The target is a biotin-requiring enzyme from Pseudonocardiaceae, or possibly one domain of it.

Target sequence: MAEIRAEMVGTVLEIVAEPGAALAAGDTVVILESMKMELPVVTEGAGTLARLAVRKGDLVQQGDLLGVVE

Starting binder sequence: DPDLRRARRHVRLIREALSPLAAEAAEELGERYEVVGRLEKQGDLFLIEFTVYDGDGREKFSVWQRPAPDASFEAVFNFLSRQILAMLRVLKQ

The two are predicted to dock like this:
């Protein structure tokens, strides 16, 4: 089980992977908008996206849980 | 285009800073790596992508972001370097 957390404050611009998706290391799960950039949030490990804790449009802070990969 | 020139300089500086990190990982893993940066204008944003290849030319991972032309170099650099370090850590596993 691996937690995917926001690295910085931002807004969820896009949900790229949905719960149940099979992910490889480096796959994008969500895209954030922050600091005049669109930034991918990726999984560091392979697995299944077990759950997603955010929706498009959500404001997130550094450290907030975005999803869990199992 | 002055925005493109600025972005190209940022990519060059980032690549130069990342090469030693890739070399350290290569020594730890006993393999050679090559870091290739790519810059593309995508509407009002730029795509900056760095791809790491092994000695056989096989892609190990890539990291990317899409900054606006006036995004700060510090923000661009900090995000990309964090992602590359994280993915290099994954390679060590």
């Amino acid at each position: 089980m691996a937690e995917i957390r926001a690295e910085m404050v931002g807004t969820v611009l896009e949900i790229v992977a949905e719960p149940g998706a099979a992910l490889a290391a480096g796959d994008t799960v969500v895209i954030l908008e922050s600091m005049k950039m669109e930034l991918p949030v990726v999984t560091e490990g392979a697995g299944t996206l077990a759950r997603l804790a955010v929706r498009k449009g959500d404001l997130v802070q550094q450290g907030d849980l975005l999803g869990v990969v199992e | 285009d002055p925005d493109l020139r600025r972005a190209r300089r940022h990519v060059r500086l980032i690549r130069e800073a990342l090469s030693p990190l890739a070399a350290e990982a290569a020594e730890e893993l006993g393999e050679r790596y090559e870091v290739v940066g790519r810059l593309e204008k995508q509407g009002d944003l730029f795509l900056i992508e760095f791809t790491v290849y092994d000695g056989d030319g096989r892609e190990k991972f890539s990291v990317w972001q899409r900054p606006a032309p006036d995004a700060s170099f510090e923000a661009v650099f900090n995000f990309l370097s964090r992602q590359i370090l994280a993915m290099l850590r994954v390679l060590k596993q």

Every structure here, and every judgement of whether a mutation strengthens, weakens or preserves binding, is computed rather than measured.

## Trial 1: A68Y/D70E

If A68Y/D70E were made in the starting binder, our reference for comparison, would binding suffer? Both binder residues sit in a loop against the target's K36. A68 forms a backbone-to-backbone hydrogen bond with it, and D70 a salt bridge.

Prediction: Yes, binding would suffer badly. The variant cannot be placed on the target with confidence. A bulky tyrosine may crowd the backbone pairing, or the longer glutamate may misplace the charge, but the two effects cannot be separated.

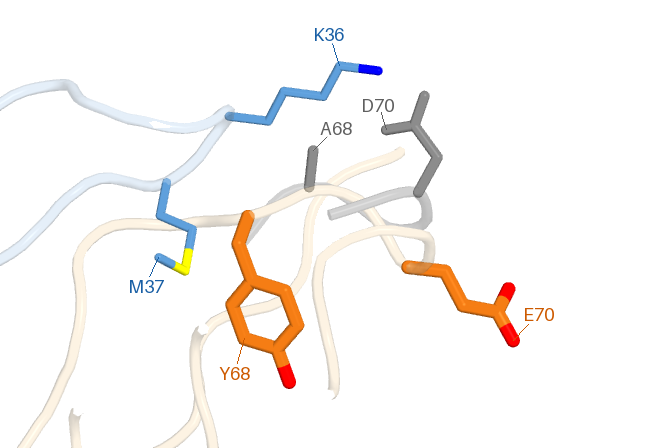
A68Y/D70E, laid onto the earlier design's pose near the target's K36 and M37, with old side chains gray, new ones orange and target residues blue. Dashes in these pictures mark polar contacts in a single prediction; the text counts only contacts that most of the models share.

## Trial 2: R66H

What would R66H do to complex formation? R66, on the binder's third strand, holds the target's E38 through both a backbone hydrogen bond and a salt bridge.

Prediction: Complex formation is strongly disfavoured. No reliable binding arrangement emerges. Histidine is shorter than arginine and mostly uncharged at neutral pH, so it probably cannot maintain the pairing with glutamate.

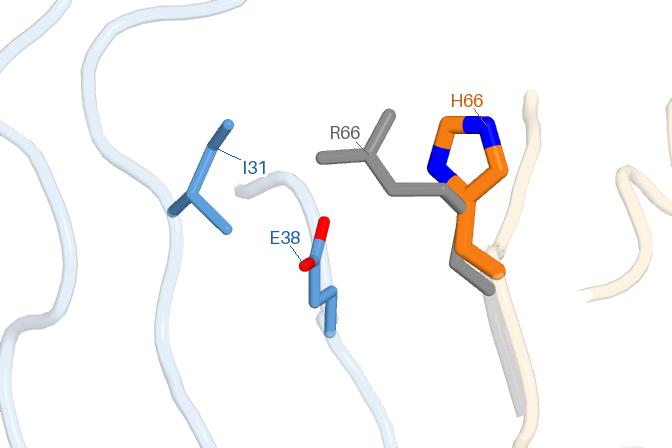
R66H, shown with the target's I31 and E38.

## Trial 3: P67A

What's the verdict on P67A? P67 lies on the binder's third strand, resting against the target's M37.

Prediction: Favourable, with a large gain in binding. A67 only grazes the target's K36 and M37, while the binder's A75 now reaches M37. Elsewhere, the binder's W64, A68 and F79 stop nestling against the target's I31, K36 and M8, respectively.

These contacts do not explain the gain. Proline restricts the backbone and lacks an amide hydrogen, so alanine may let the strand settle better alongside the target. P67A is carried forward in the new reference.

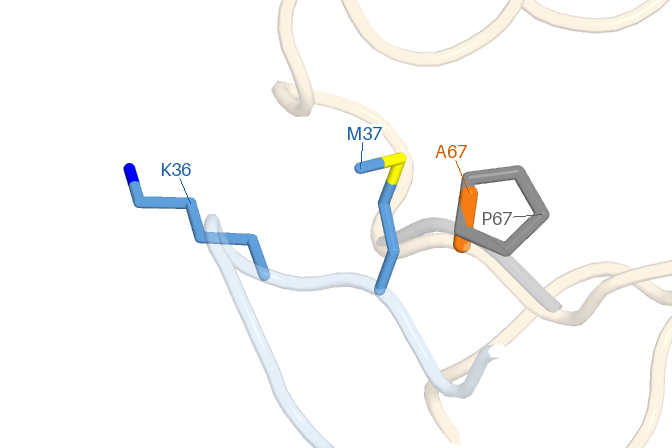
P67A beside the target's K36 and M37.

## Trial 4: R66Q

If R66Q were made, would binding suffer? In the reference, the binder's R66 still has its backbone hydrogen bond and salt bridge to the target's E38.

Prediction: Yes, binding would suffer severely. The modelled complex is too uncertain to read contacts from. Glutamine can donate hydrogen bonds but, like histidine, lacks arginine's reach and dependable positive charge, which suggests that polarity alone is insufficient.

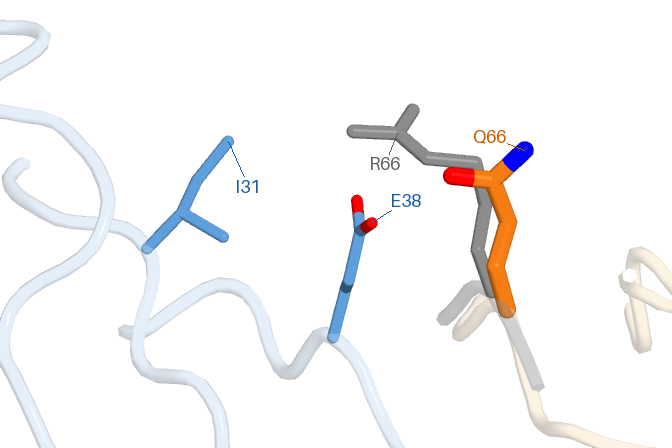
R66Q with the target's I31 and E38.

## Trial 5: W64I

How would W64I affect complex formation? The binder's W64, also on the third strand, lies against the target's P40.

Prediction: Complex formation is heavily disfavoured. The binder finds no convincing position on the target. Aromatic rings stack well against proline, and isoleucine, though hydrophobic, probably offers too little flat surface to replace tryptophan.

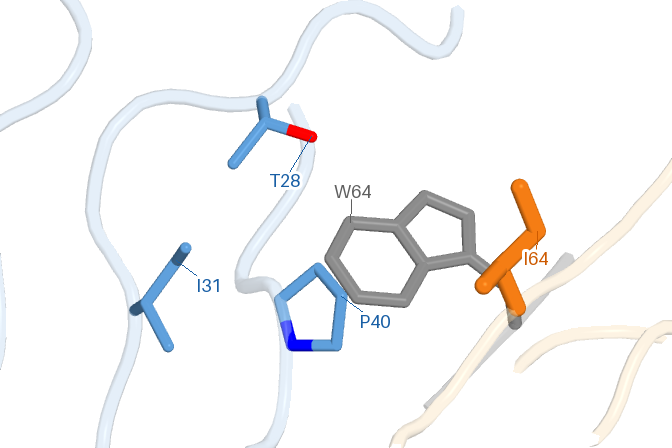
W64I near the target's T28, I31 and P40.

## Trial 6: L45F/M87A

What's the verdict on L45F/M87A? L45, on the binder's second strand, leans on the target's E38. M87, on its second helix, covers the target's loop residues A25 and G26.

Prediction: Unfavourable, with weaker binding. F45 still meets E38, but A87 makes no lasting contact, and the binder's Q83 loses its hydrogen bond to the backbone of the target's P40. Shortening methionine plausibly leaves the loop uncovered, although the larger ring at 45 could share the blame.

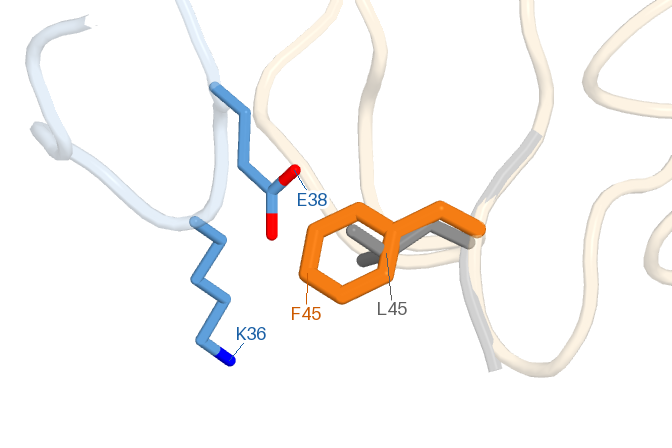
L45F with the target's K36 and E38.

## Trial 7: R89K

If R89K were made, would binding suffer? R89, on the binder's second helix, only brushes the target's E44.

Prediction: No, binding would hold about steady. K89 has no persistent target contact. The mutation preserves the positive charge and gives up only a marginal interaction, which probably explains the tolerance. The reference keeps arginine.

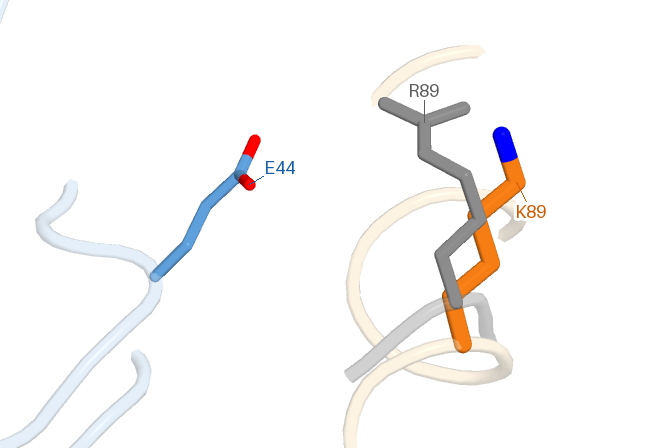
R89K near the target's E44.

## Trial 8: L45V/F79M

What would L45V/F79M do to complex formation? The binder's L45 touches the target's E38, while F79, on the second helix, sits against the target's L39 and P40.

Prediction: Complex formation is strongly disfavoured. V45 no longer reaches the target. M79 keeps L39 and picks up the target's M8 but leaves P40, and the binder's R66 now also lies against E38. Valine may be too short, and flexible methionine may be a poor substitute for a flat ring. Either change could account for the loss.

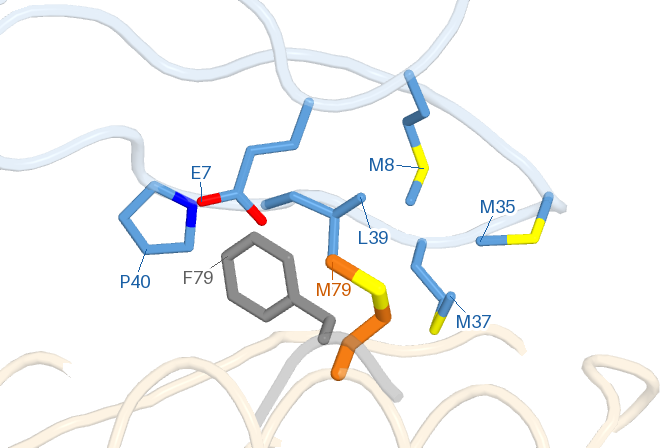
F79M among the target's E7, M8, M35, M37, L39 and P40.

## Trial 9: Q65H/M87L

What's the verdict on Q65H/M87L? Q65, on the binder's third strand, rests on the target's L39, and the binder's M87 spans the target's A25 and G26.

Prediction: Unfavourable, with much weaker binding. H65 merely skims the target from M37 to P40, and L87 only grazes G26. Contact with M37 shifts from the binder's A75 to A67. A rigid polar ring may fit poorly against L39, and branched leucine may lack methionine's reach, but neither mutation is tested alone.

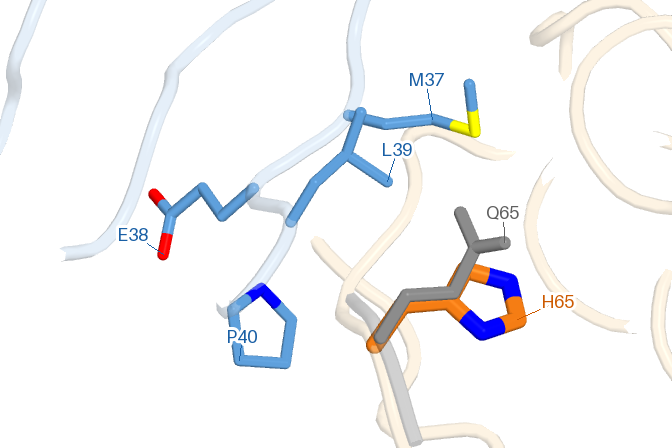
Q65H alongside the target's M37, E38, L39 and P40.

## Trial 10: W64V

If W64V were made, would binding suffer? The ring of the binder's W64 covers the target's P40 in the reference.

Prediction: Yes, binding would suffer greatly. As with isoleucine, no trustworthy complex is obtained. Both replacements favour strands and are hydrophobic, so the missing ingredient is probably tryptophan's size or aromatic face.

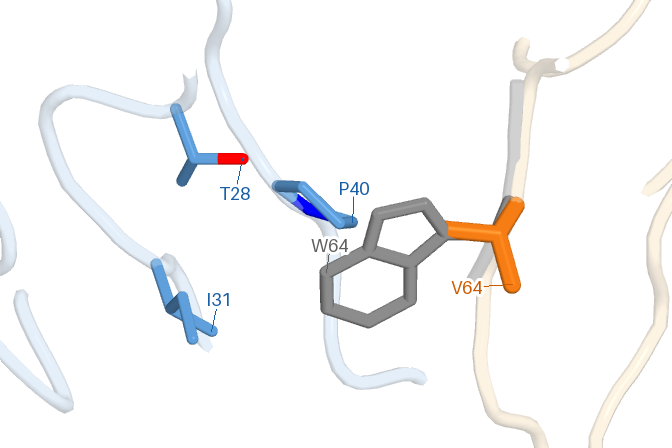
W64V with the target's T28, I31 and P40.

## Trial 11: R66Y

How would R66Y affect complex formation? It replaces the binder's arginine that joins the target's E38 by backbone hydrogen bond and salt bridge.

Prediction: Complex formation is sharply disfavoured. The binder's placement is again unresolved. Histidine, glutamine and tyrosine can all keep a backbone hydrogen bond in principle, yet all fare badly, pointing to a need for a long, positively charged side chain opposite E38.

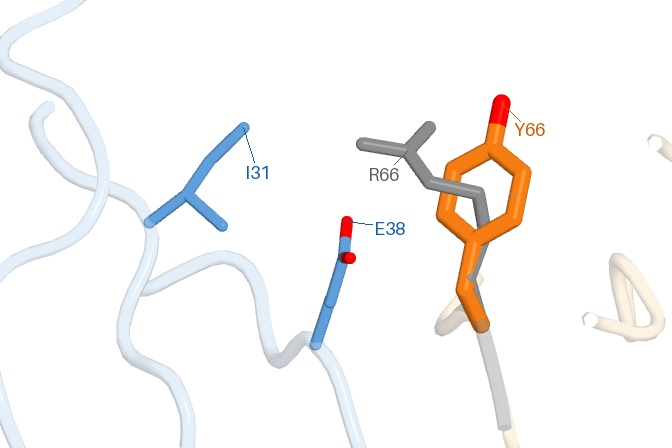
R66Y beside the target's I31 and E38.

## Trial 12: Q65L/V90N

What's the verdict on Q65L/V90N? The binder's Q65 lies against the target's L39, and V90, toward the end of the second helix, touches the target's E44.

Prediction: Favourable, as binding improves. L65 keeps the contact with L39, and N90 forms a hydrogen bond to the backbone of E44. Leucine plausibly suits a hydrophobic neighbour better than polar glutamine or histidine does, while asparagine supplies an amide that valine lacks. This trial alone cannot divide the credit. Both mutations enter the reference.

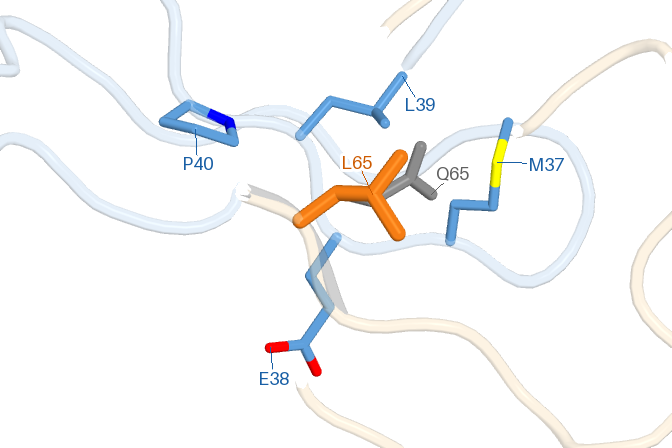
Q65L alongside the target's M37, E38, L39 and P40.

## Trial 13: R89K

If R89K were made now, with asparagine next door, would binding suffer? The binder's R89 still makes only glancing contact with the target's E44.

Prediction: No, binding would stay much the same. Lysine again forms no consistent contact, so either basic residue appears acceptable at this peripheral position. The reference is unchanged.

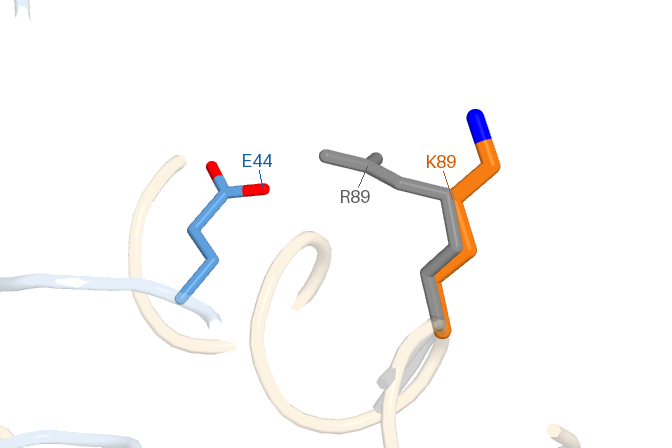
R89K with the target's E44.

## Trial 14: R82Y

What would R82Y do to complex formation? R82, on the binder's second helix, forms a salt bridge with E7 in a target loop.

Prediction: Complex formation is disfavoured. Y82 lies against E7 but cannot pair with its charge. A bulky, neutral ring is probably a poorer neighbour for glutamate than a flexible, positive arginine.

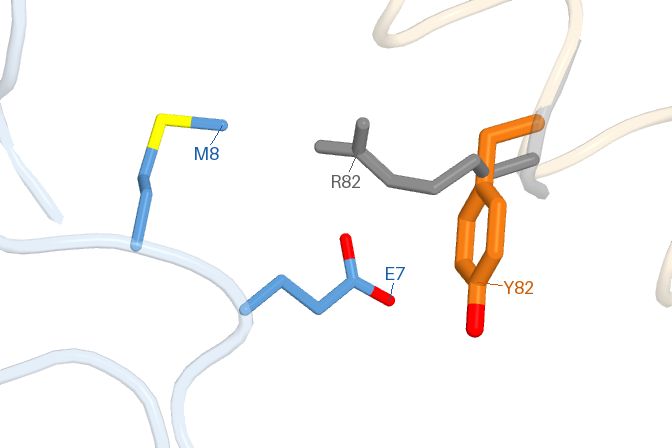
R82Y near the target's E7 and M8.

## Trial 15: L45I

What's the verdict on L45I? The binder's L45 rests against the target's E38.

Prediction: Neutral, with binding essentially unchanged. I45 keeps that contact, and the binder's W64 and R66 settle against the target's I31 and E38, respectively. Meanwhile the binder's M87 leaves the target's A25, and N90 loses its hydrogen bond to E44. Isoleucine matches leucine in size, and these small shifts seem to balance. Leucine stays.

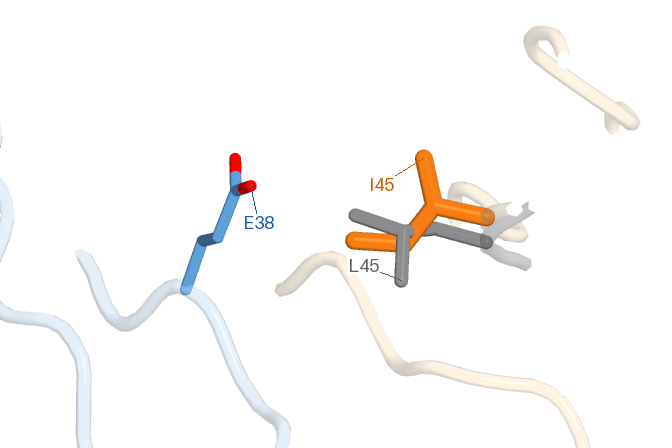
L45I beside the target's E38.

## Trial 16: V76M

If V76M were made, would binding suffer? V76, early in the binder's second helix, touches the target's M37.

Prediction: No, binding would actually improve. M76 keeps the contact with M37. Methionine is longer, more adaptable and better suited to a helix than valine, so it may fit this hydrophobic spot more snugly. The gain comes despite losing the salt bridge between the binder's R82 and the target's E7, which therefore seems dispensable. V76M joins the reference.

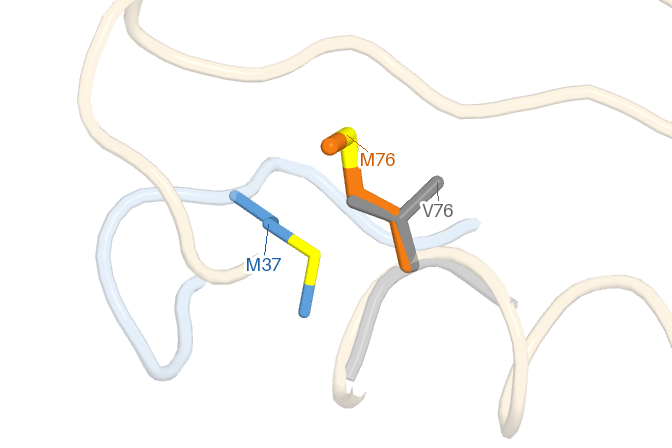
V76M with the target's M37.

## Trial 17: N90V

How would N90V, a return to the starting residue, affect complex formation? The binder's N90 hydrogen bonds to the backbone of the target's E44.

Prediction: Complex formation is about unaffected. V90 rests against E44 without the hydrogen bond, and the binder's A86 loses its contact with E44. Since undoing V90N costs so little here, Q65L probably supplied most of the gain in trial 12. The reference retains asparagine.

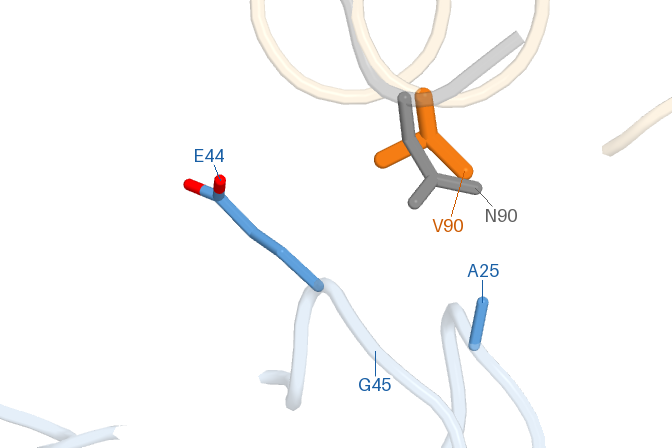
N90V near the target's A25, E44 and G45.

## Trial 18: R32S

What's the verdict on R32S? R32 sits in a binder loop and has no regular contact with the target.

Prediction: Neutral, with binding about the same. S32 also stays clear of the target. The salt bridge from the binder's R82 to the target's E7 reappears, which a mutation so far away does not readily explain, and brings no clear benefit. R32S is not carried forward.

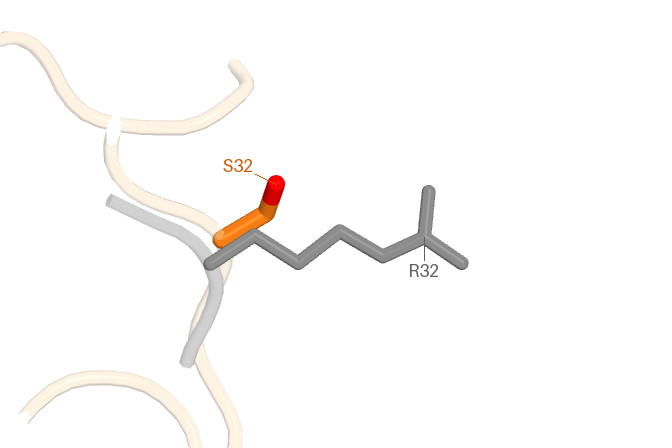
R32S, with no target residue close enough to be drawn.

## What the target wants

The best design is the reference from trial 16, carrying Q65L/P67A/V76M/V90N. Its modelled interface is confident, and it is predicted to bind far better than the starting design.

Final binder sequence: DPDLRRARRHVRLIREALSPLAAEAAEELGERYEVVGRLEKQGDLFLIEFTVYDGDGREKFSVWLRAAPDASFEAMFNFLSRQILAMLRNLKQ

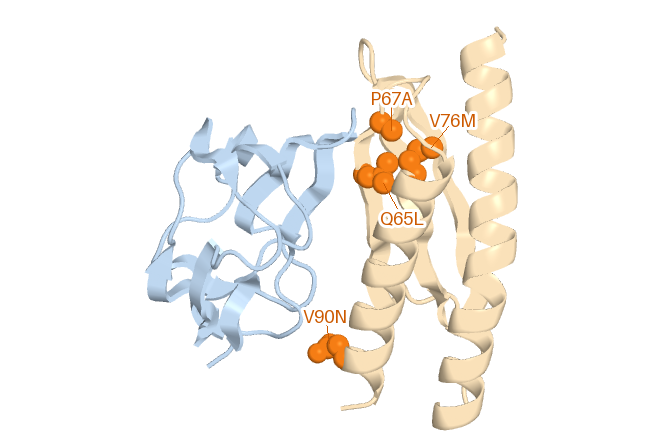
The whole final complex, with the target pale blue, the binder pale orange and the side chains that differ from the start as orange spheres.

The predictions favour a binder whose strand and following loop pair with the target's backbone at E38 and K36, through binder positions 66 and 68. The most clearly supported side chains are tryptophan at 64, over the target's P40, and arginine at 66, opposite its E38. Between and beside them, leucine at 65 suits the target's L39, and alanine is much preferred to proline at 67.

On the binder's helix, methionine at 76 suits the target's M37. F79 against the target's L39 and P40, M87 over its A25 and G26, and A68 and D70 at its K36 all look worth keeping, though they are changed only in double mutations. The binder's Q83 adds a hydrogen bond to the backbone of P40, and position 45 accepts leucine or isoleucine beside E38.

The edge near the target's E44 is more forgiving. Binder position 90 takes asparagine or valine, and 89 takes arginine or lysine in the trials, although R89 does form a salt bridge with E44 in the final model. Above all, the predictions argue against neutral replacements at binder position 66, smaller aliphatic residues at 64 and proline at 67, and more moderately against tyrosine at 82.